Nanobody design against a RelE/ParE family toxin

The target is a type II toxin-antitoxin system RelE/ParE family toxin from Rhodospirillales, possibly a single domain of it.

Target sequence: MRITFSPAAQTDLEEIGDAIASDNPSRAISFIQEIRQHCDAIVTAPRAAPERNDLAPGLRMLVHGNYLIFYRILDREIRIERVLHGARNILALLG

Starting nanobody, numbered sequentially along the chain like the target: DVQLQESGGGSVQAGGSLTLSCTASGLTFSFNLMGWYRQAPGKERELIATILGTDIPSYKDSVQGRFIITRDNTGDNTKSTVTLQMNRLKPEDTAVYYCNTKDLLTGVQTWGQGTRVTVSS

Co-folded model of the target and the binder:
Amino acid sequence: MRITFSPAAQTDLEEIGDAIASDNPSRAISFIQEIRQHCDAIVTAPRAAPERNDLAPGLRMLVHGNYLIFYRILDREIRIERVLHGARNILALLG
Amino acid sequence: DVQLQESGGGSVQAGGSLTLSCTASGLTFSFNLMGWYRQAPGKERELIATILGTDIPSYKDSVQGRFIITRDNTGDNTKSTVTLQMNRLKPEDTAVYYCNTKDLLTGVQTWGQGTRVTVSS
């Protein structure tokens, strides 16, 4: 079972990294590594995070600091669908 | 298809309260964000509040602490009612208020027709 990132999630990570890197490039790198490591740990207990079927069928949500990591369990992969900053920044990210 | 219907607009004195409601249907297989925009005369439409699921709201600073967005899902999550409780209203809150949903995987948006709110001094 492997971890994959959707196109939207890849863009999310790039935007998060770019926002941090304007002030602290090495922290941008380490923070993205922390998120990726948290995502990698999903394979050890893929069903431990609560389902958020109110958002979409089969969607699960993890919390990483001020960020929300959304994923699905698919055949032979765990796909990260989005990585979003919590409530205070959703307006800036989405629209 | 997602369909939205708004209600609750009207006229109120400054300091008063209004509750807007938006009923959404056709949400099956959507990863969506619901929210409220407003457009004052001569200004651009602005996003003022969103809610993800039933428990993750976000607010523009100008309405933070005065407006409360809530969402209640029914019908196996195929229908939603989104409510905007607007308190301590000011004349600058006068606008047409629009309900919106955005699918977070596809980017597709659906807009309501708008409901007018007028706040008199």
């Amino acid at each position: 079972m492997r971890i994959t990132f959707s196109p939207a999630a890849q863009t999310d990570l790039e935007e998060i990294g770019d926002a941090i890197a304007s002030d602290n490039p090495s922290r941008a790198i380490s923070f993205i590594q922390e998120i990726r490591q948290h995502c990698d740990a999903i394979v050890t207990a893929p069903r431990a995070a609560p389902e958020r079927n109110d958002l979409a069928p089969g969607l699960r949500m993890l919390v990483h600091g001020n960020y929300l990591i959304f994923y699905r369990i698919l055949d032979r992969e765990i796909r990260i669908e989005r990585v979003l900053h919590g409530a205070r920044n959703i307006l800036a990210l989405l629209g | 298809d997602v369909q939205l219907q708004e209600s609750g607009g009207g006229s109120v004195q400054a300091g008063g309260s209004l509750t807007l409601s938006c009923t959404a249907s056709g949400l099956t297989f959507s990863f969506n964000l619901m929210g409220w925009y407003r457009q004052a005369p001569g200004k651009e439409r602005e996003l003022i509040a969103t809610i993800l699921g039933t428990d993750i709201p976000s607010y523009k600073d100008s309405v933070q602490g005065r407006f409360i967005i809530t969402r209640d899902n029914t019908g196996d999550n195929t229908k939603s009612t989104v409510t905007l409780q607007m308190n301590r209203l000011k004349p600058e809150d006068t606008a047409v208020y629009y309900c919106n949903t955005k699918d977070l995987l596809t980017g597709v948006q659906t807009w309501g027709q708008g409901t007018r709110v007028t706040v008199s001094s």

All structures and effects of sequence changes described here are inferred from computer predictions, not measured.

Introduced into the starting design, S58T in CDR2 produces no net change in predicted binding. The binder's Ser58 hydrogen-bonds to the backbone of target Ala87 and rests against Ala87 and Leu91; threonine keeps the packing but not the bond. Binder Ile56 also leaves target Leu68, while binder Asn73 gains a hydrogen bond to the backbone of target Asp54, so the changes may offset one another. The starting design remains the incumbent, the best design so far.

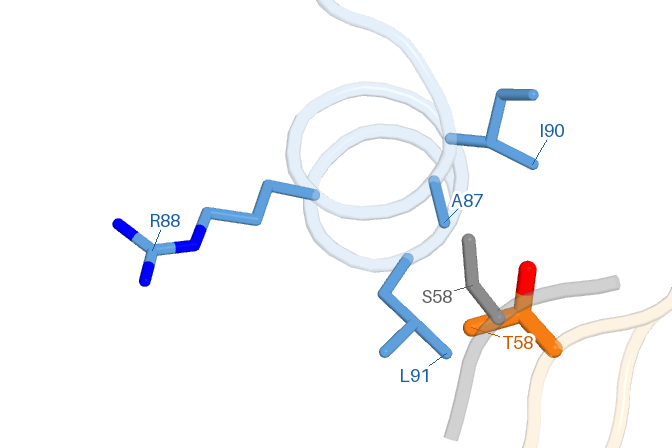
S58T beside target Ala87, Arg88, Ile90 and Leu91, with the old side chain in gray, the new one in orange and target residues in blue. In every panel, a dashed line is a polar contact in that particular model; the text follows the consensus of the predictions, so the two can differ.

Predicted binding under the CDR2 replacements D55P and I56V is impaired. In the incumbent, Asp55 forms a salt bridge with target Arg52, despite the like charge of target Asp54 nearby, and Ile56 lies against target Leu68. The mutant cannot be placed reliably on the target. Losing the charge, stiffening the loop or shortening the hydrophobic side chain could each be responsible.

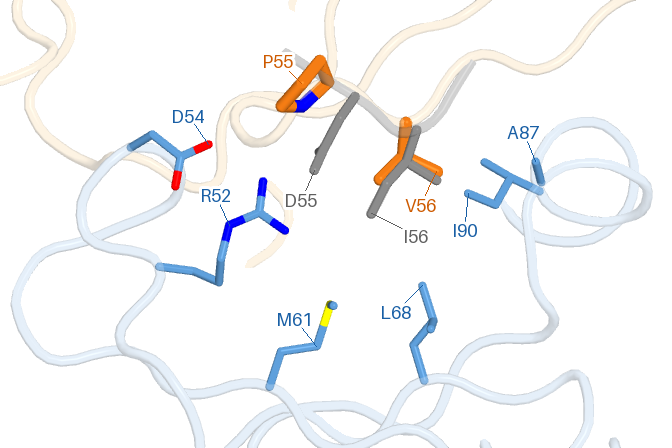
D55P and I56V laid onto the earlier pose, near target Arg52, Asp54, Leu68 and Ile90.

Here Y59F in CDR2 is examined. Predicted binding is essentially unaffected by it. Either ring only grazes target Leu91, suggesting that the tyrosine hydroxyl contributes little. Binder Tyr37 picks up a contact with target Leu94 without evident benefit, and the incumbent stands.

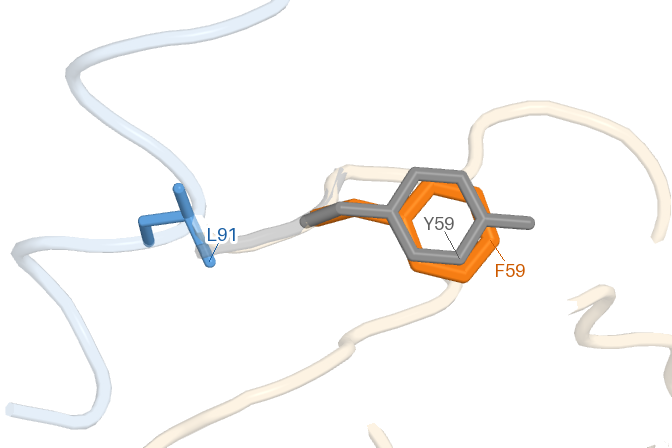
Y59F beside target Leu91.

Introduced together, S30P in CDR1 and P57A in CDR2 produce a loss in predicted binding. The binder's Ser30 brushes target Leu55 and Ala56, while its Pro57 has no consistent partner. The mutant's position on the target is uncertain. Adding a proline to one loop and removing one from another may disturb the shape of either, and both replacements are dropped.

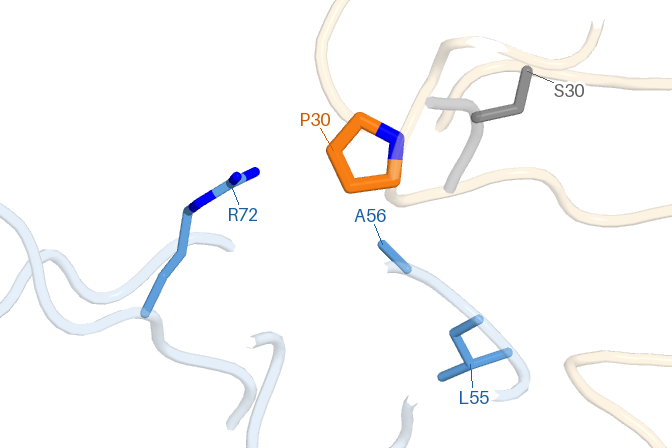
S30P near target Leu55, Ala56 and Arg72.

Computed binding under Y59A is preserved. Alanine makes the same glancing contact with target Leu91 as tyrosine, so the whole ring appears dispensable. With nothing gained, the incumbent keeps Tyr59.

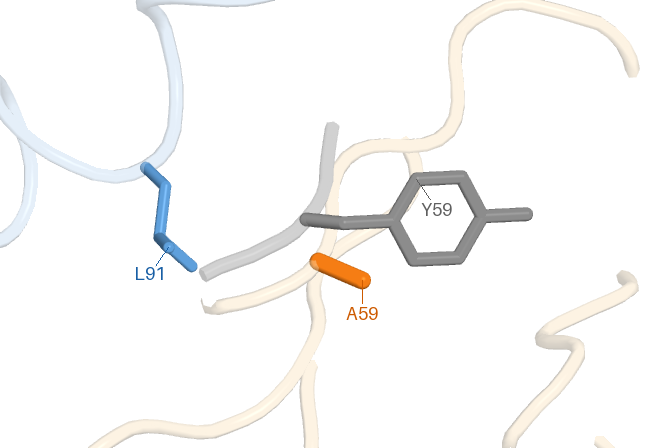
Y59A beside target Leu91.

The next mutant carries G53Y in CDR2. Predicted binding is diminished by it. The binder's Gly53 lightly touches the target loop of Arg52, Asp54 and Leu55, and with tyrosine no dependable binding position emerges. There may be no room for a ring, or the turn may need glycine's flexibility.

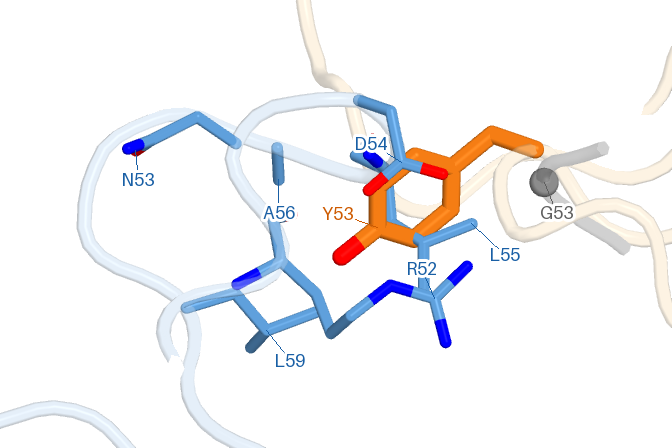
G53Y laid onto the earlier pose, beside target residues Arg52 to Ala56 and Leu59.

Introduced into the incumbent, I56L in CDR2 and L105F in CDR3 produce a gain in predicted binding. Leu56 keeps the contact that isoleucine makes with target Leu68. Binder Leu105 reaches only target Glu81, whereas Phe105 also meets target Ala56 and Arg72. The broad ring plausibly covers the nonpolar stems of those charged side chains, although the gain cannot be assigned to either replacement alone. This mutant becomes the incumbent.

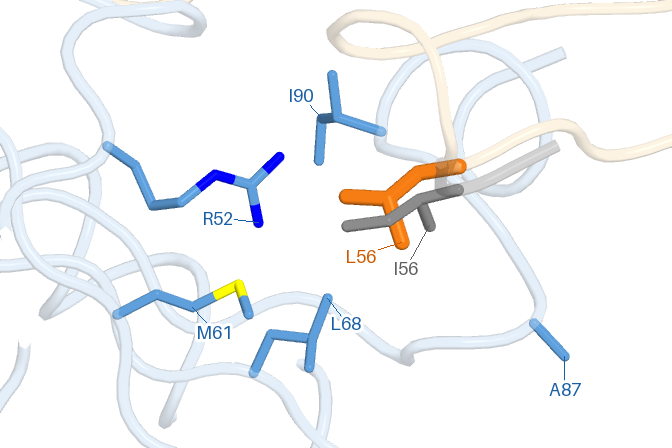
I56L among target Arg52, Met61, Leu68, Ala87 and Ile90.

Predicted binding under L52I in CDR2 is improved. Both side chains rest on target Leu55, but the nanobody shifts. Its Phe29 gains contact with target Pro57, its Leu33 leaves target Ile90, and its Asn77 loses a hydrogen bond to the backbone of target Asn53. These exchanges do not clearly explain the gain; isoleucine's branching near the backbone may seat the loop better. Ile52 is carried forward.

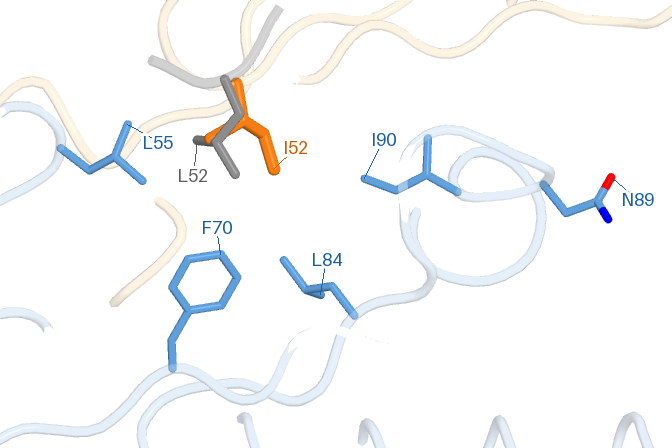
L52I near target Leu55, Phe70, Leu84, Asn89 and Ile90.

Here F29H in CDR1 is examined. Predicted binding is greatly enhanced by it. Phe29 lies against target Pro57, while His29 sits against target Ala56. Next door, binder Ser30 gains a backbone-to-backbone hydrogen bond with target Leu55. Binder Asn77 now bonds to the backbone of target Asp54, and binder Phe105 reaches target Leu59. The smaller, more polar ring probably lets CDR1 settle closely along this target loop. His29 joins the incumbent.

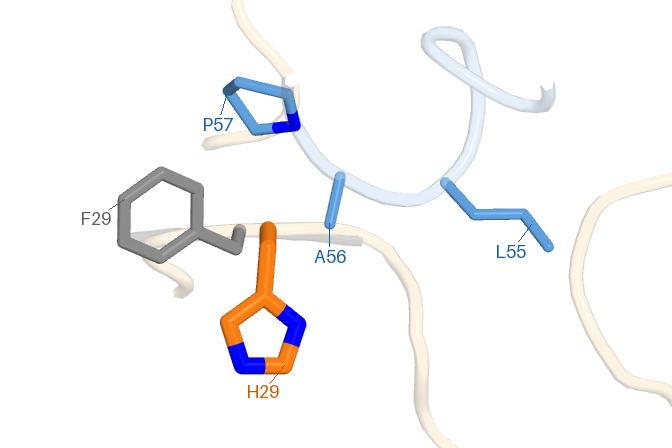
F29H beside target Leu55, Ala56 and Pro57.

Introduced together, I52S in CDR2 and L104W in CDR3 produce a large loss in predicted binding. The incumbent's Ile52 contacts target Leu55, and its Leu104 lies along target Arg82 and hydrogen-bonds to it through the binder backbone. No trustworthy complex is obtained for the mutant. Serine removes hydrophobic surface and tryptophan may crowd the target strand, but their effects cannot be separated. The pair is dropped.

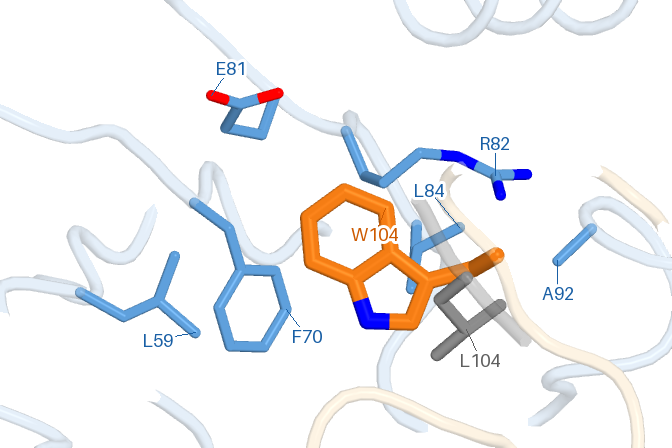
L104W laid onto the earlier pose, near target Leu59, Phe70, Glu81 and Arg82.

Modelled binding under S30R is severely impaired. Binder Ser30 rests on target Leu55 and pairs with its backbone. In the mutant the nanobody moves, and Arg30 instead forms a salt bridge with target Asp18 and contacts target Ala21. Binder Asn77 also loses its bond to target Asp54. The new charge pair apparently cannot make up for leaving the original site, and Ser30 stays.

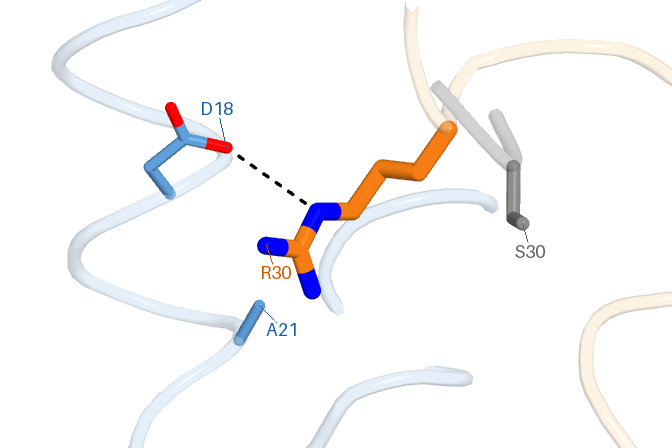
S30R near target Asp18 and Ala21, with the old binder laid onto the new pose.

The next mutant carries F31N in CDR1. Predicted binding is sharply diminished by it. Binder Phe31 nestles among target Leu55, Leu59, Phe70 and Arg82, and its backbone hydrogen-bonds to that of Leu55. With asparagine the complex is no longer modelled with confidence. A small polar amide probably cannot fill this largely hydrophobic patch, which marks the ring as a likely anchor.

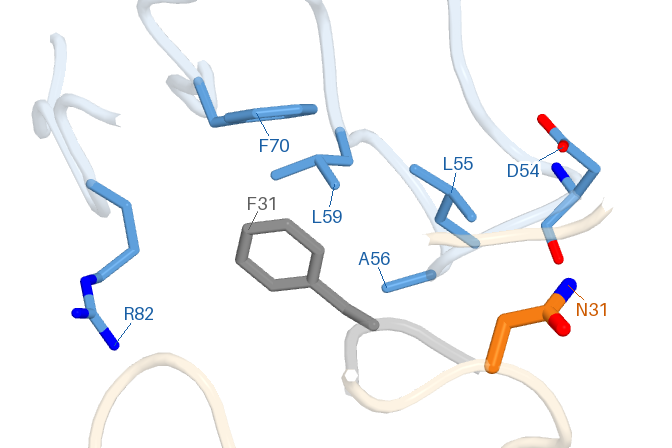
F31N laid onto the earlier pose, among target Leu55, Leu59, Phe70 and Arg82.

Introduced into the incumbent, S30Y produces no net change in predicted binding. Tyrosine retains both the packing and the backbone hydrogen bond with target Leu55, though binder Asn77 loses its bond to target Asp54. Bulk alone therefore seems an unlikely reason for arginine's result; keeping the backbone pairing appears to matter more. The incumbent is unchanged.

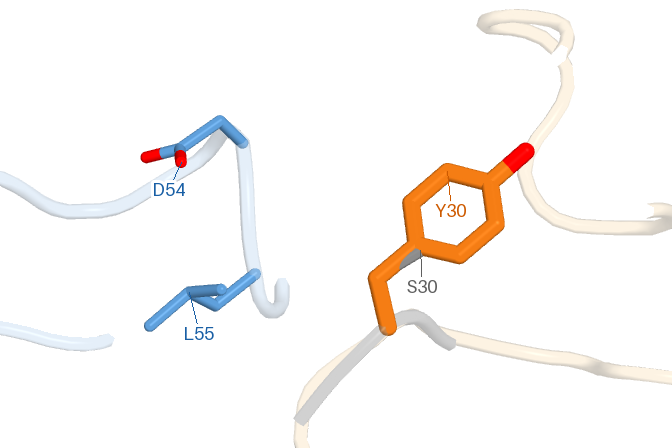
S30Y beside target Asp54 and Leu55.

Predicted binding under L56A is heavily impaired. Binder Leu56 reaches target Leu68, whereas alanine only skims target Ile90. Binder Ile52 also comes away from target Leu55, and the salt bridge from binder Asp55 to target Arg52 disappears. A sizeable hydrophobic side chain here seems to hold its CDR2 neighbors against the target, and Leu56 is retained.

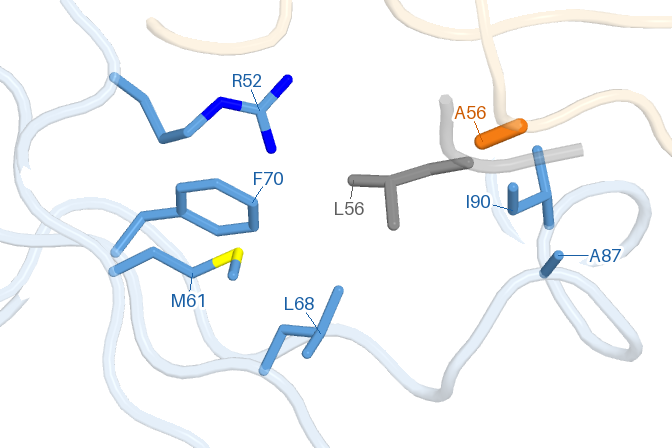
L56A near target Arg52, Met61, Leu68, Phe70 and Ile90.

Here L33N in CDR1 is examined. Predicted binding is greatly diminished by it. Neither the incumbent's leucine nor the asparagine touches the target consistently, so direct contacts do not explain the loss. The nanobody nonetheless shifts: His29 leaves target Ala56, and binder Ser58 and Asn77 lose their bonds to the target backbone at Ala87 and Asp54, respectively. Leu33 may support the binding loops, and it stays.

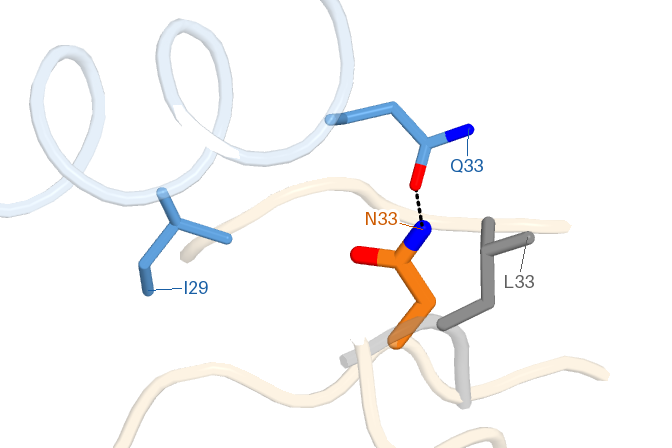
L33N near target Ile29 and Gln33, with the old binder laid onto the new pose.

Introduced into the incumbent, T50S in CDR2 leaves predicted binding about level. Threonine has no persistent target contact, and serine merely brushes target Ile90 and Leu91. The methyl group seems unimportant, and the replacement is not adopted.

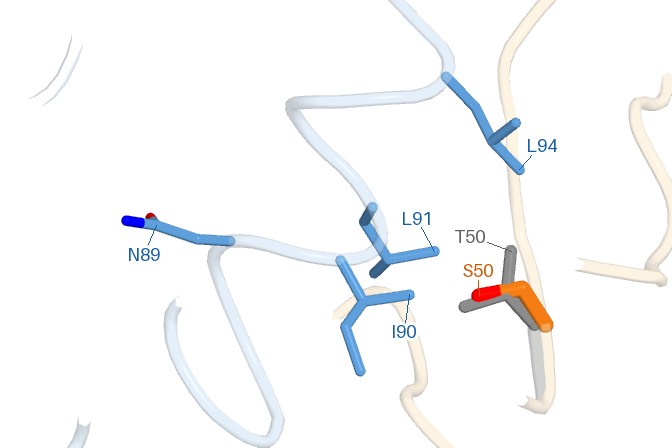
T50S near target Asn89, Ile90, Leu91 and Leu94.

Predicted binding under H29F and F105L, which restore two starting residues, is impaired. Binder residue 29 moves from target Ala56 back to Pro57, and binder Ser30 and Phe31 lose their backbone bonds with target Leu55. Leu105 keeps target Glu81 but gives up Ala56, Leu59 and Arg72. The result agrees with the earlier benefit of histidine, but does not isolate the contribution of Phe105. The incumbent stands.

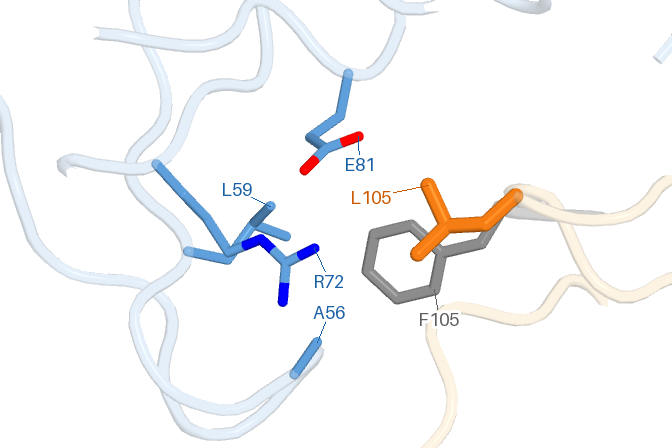
F105L beside target Ala56, Leu59, Arg72 and Glu81.

The best design overall carries F29H, L52I, I56L and L105F. It is predicted to bind far better than the starting nanobody, with moderate confidence in the modelled interface.

Final sequence: DVQLQESGGGSVQAGGSLTLSCTASGLTHSFNLMGWYRQAPGKERELIATIIGTDLPSYKDSVQGRFIITRDNTGDNTKSTVTLQMNRLKPEDTAVYYCNTKDLFTGVQTWGQGTRVTVSS

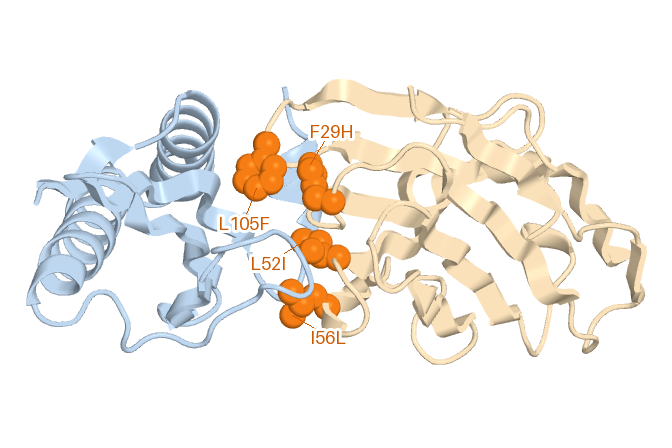
The final complex, with the target in pale blue, the binder in pale orange and side chains that differ from the start as orange spheres.

The predictions favor a binder whose CDR1 runs along the target loop at Leu55 and Ala56, with histidine at 29, backbone pairing from 30 and 31, and a phenylalanine at 31 among target Leu55, Leu59, Phe70 and Arg82. In CDR2 they favor isoleucine at 52 against target Leu55 and a substantial aliphatic side chain at 56 against target Leu68, beside the salt bridge from binder Asp55 to target Arg52. Binder Leu104 and Phe105 cover the target strand at Glu81 and Arg82, though neither is tested alone.

Binder positions 50, 58 and 59 tolerate the replacements tried, and position 30 accepts serine or tyrosine. The predictions disfavor arginine at 30, asparagine at 31 or 33, tyrosine in place of Gly53, and alanine at 56. Prolines at 30 and 55, serine at 52 and tryptophan at 104 also merit caution, although each appears only alongside another replacement.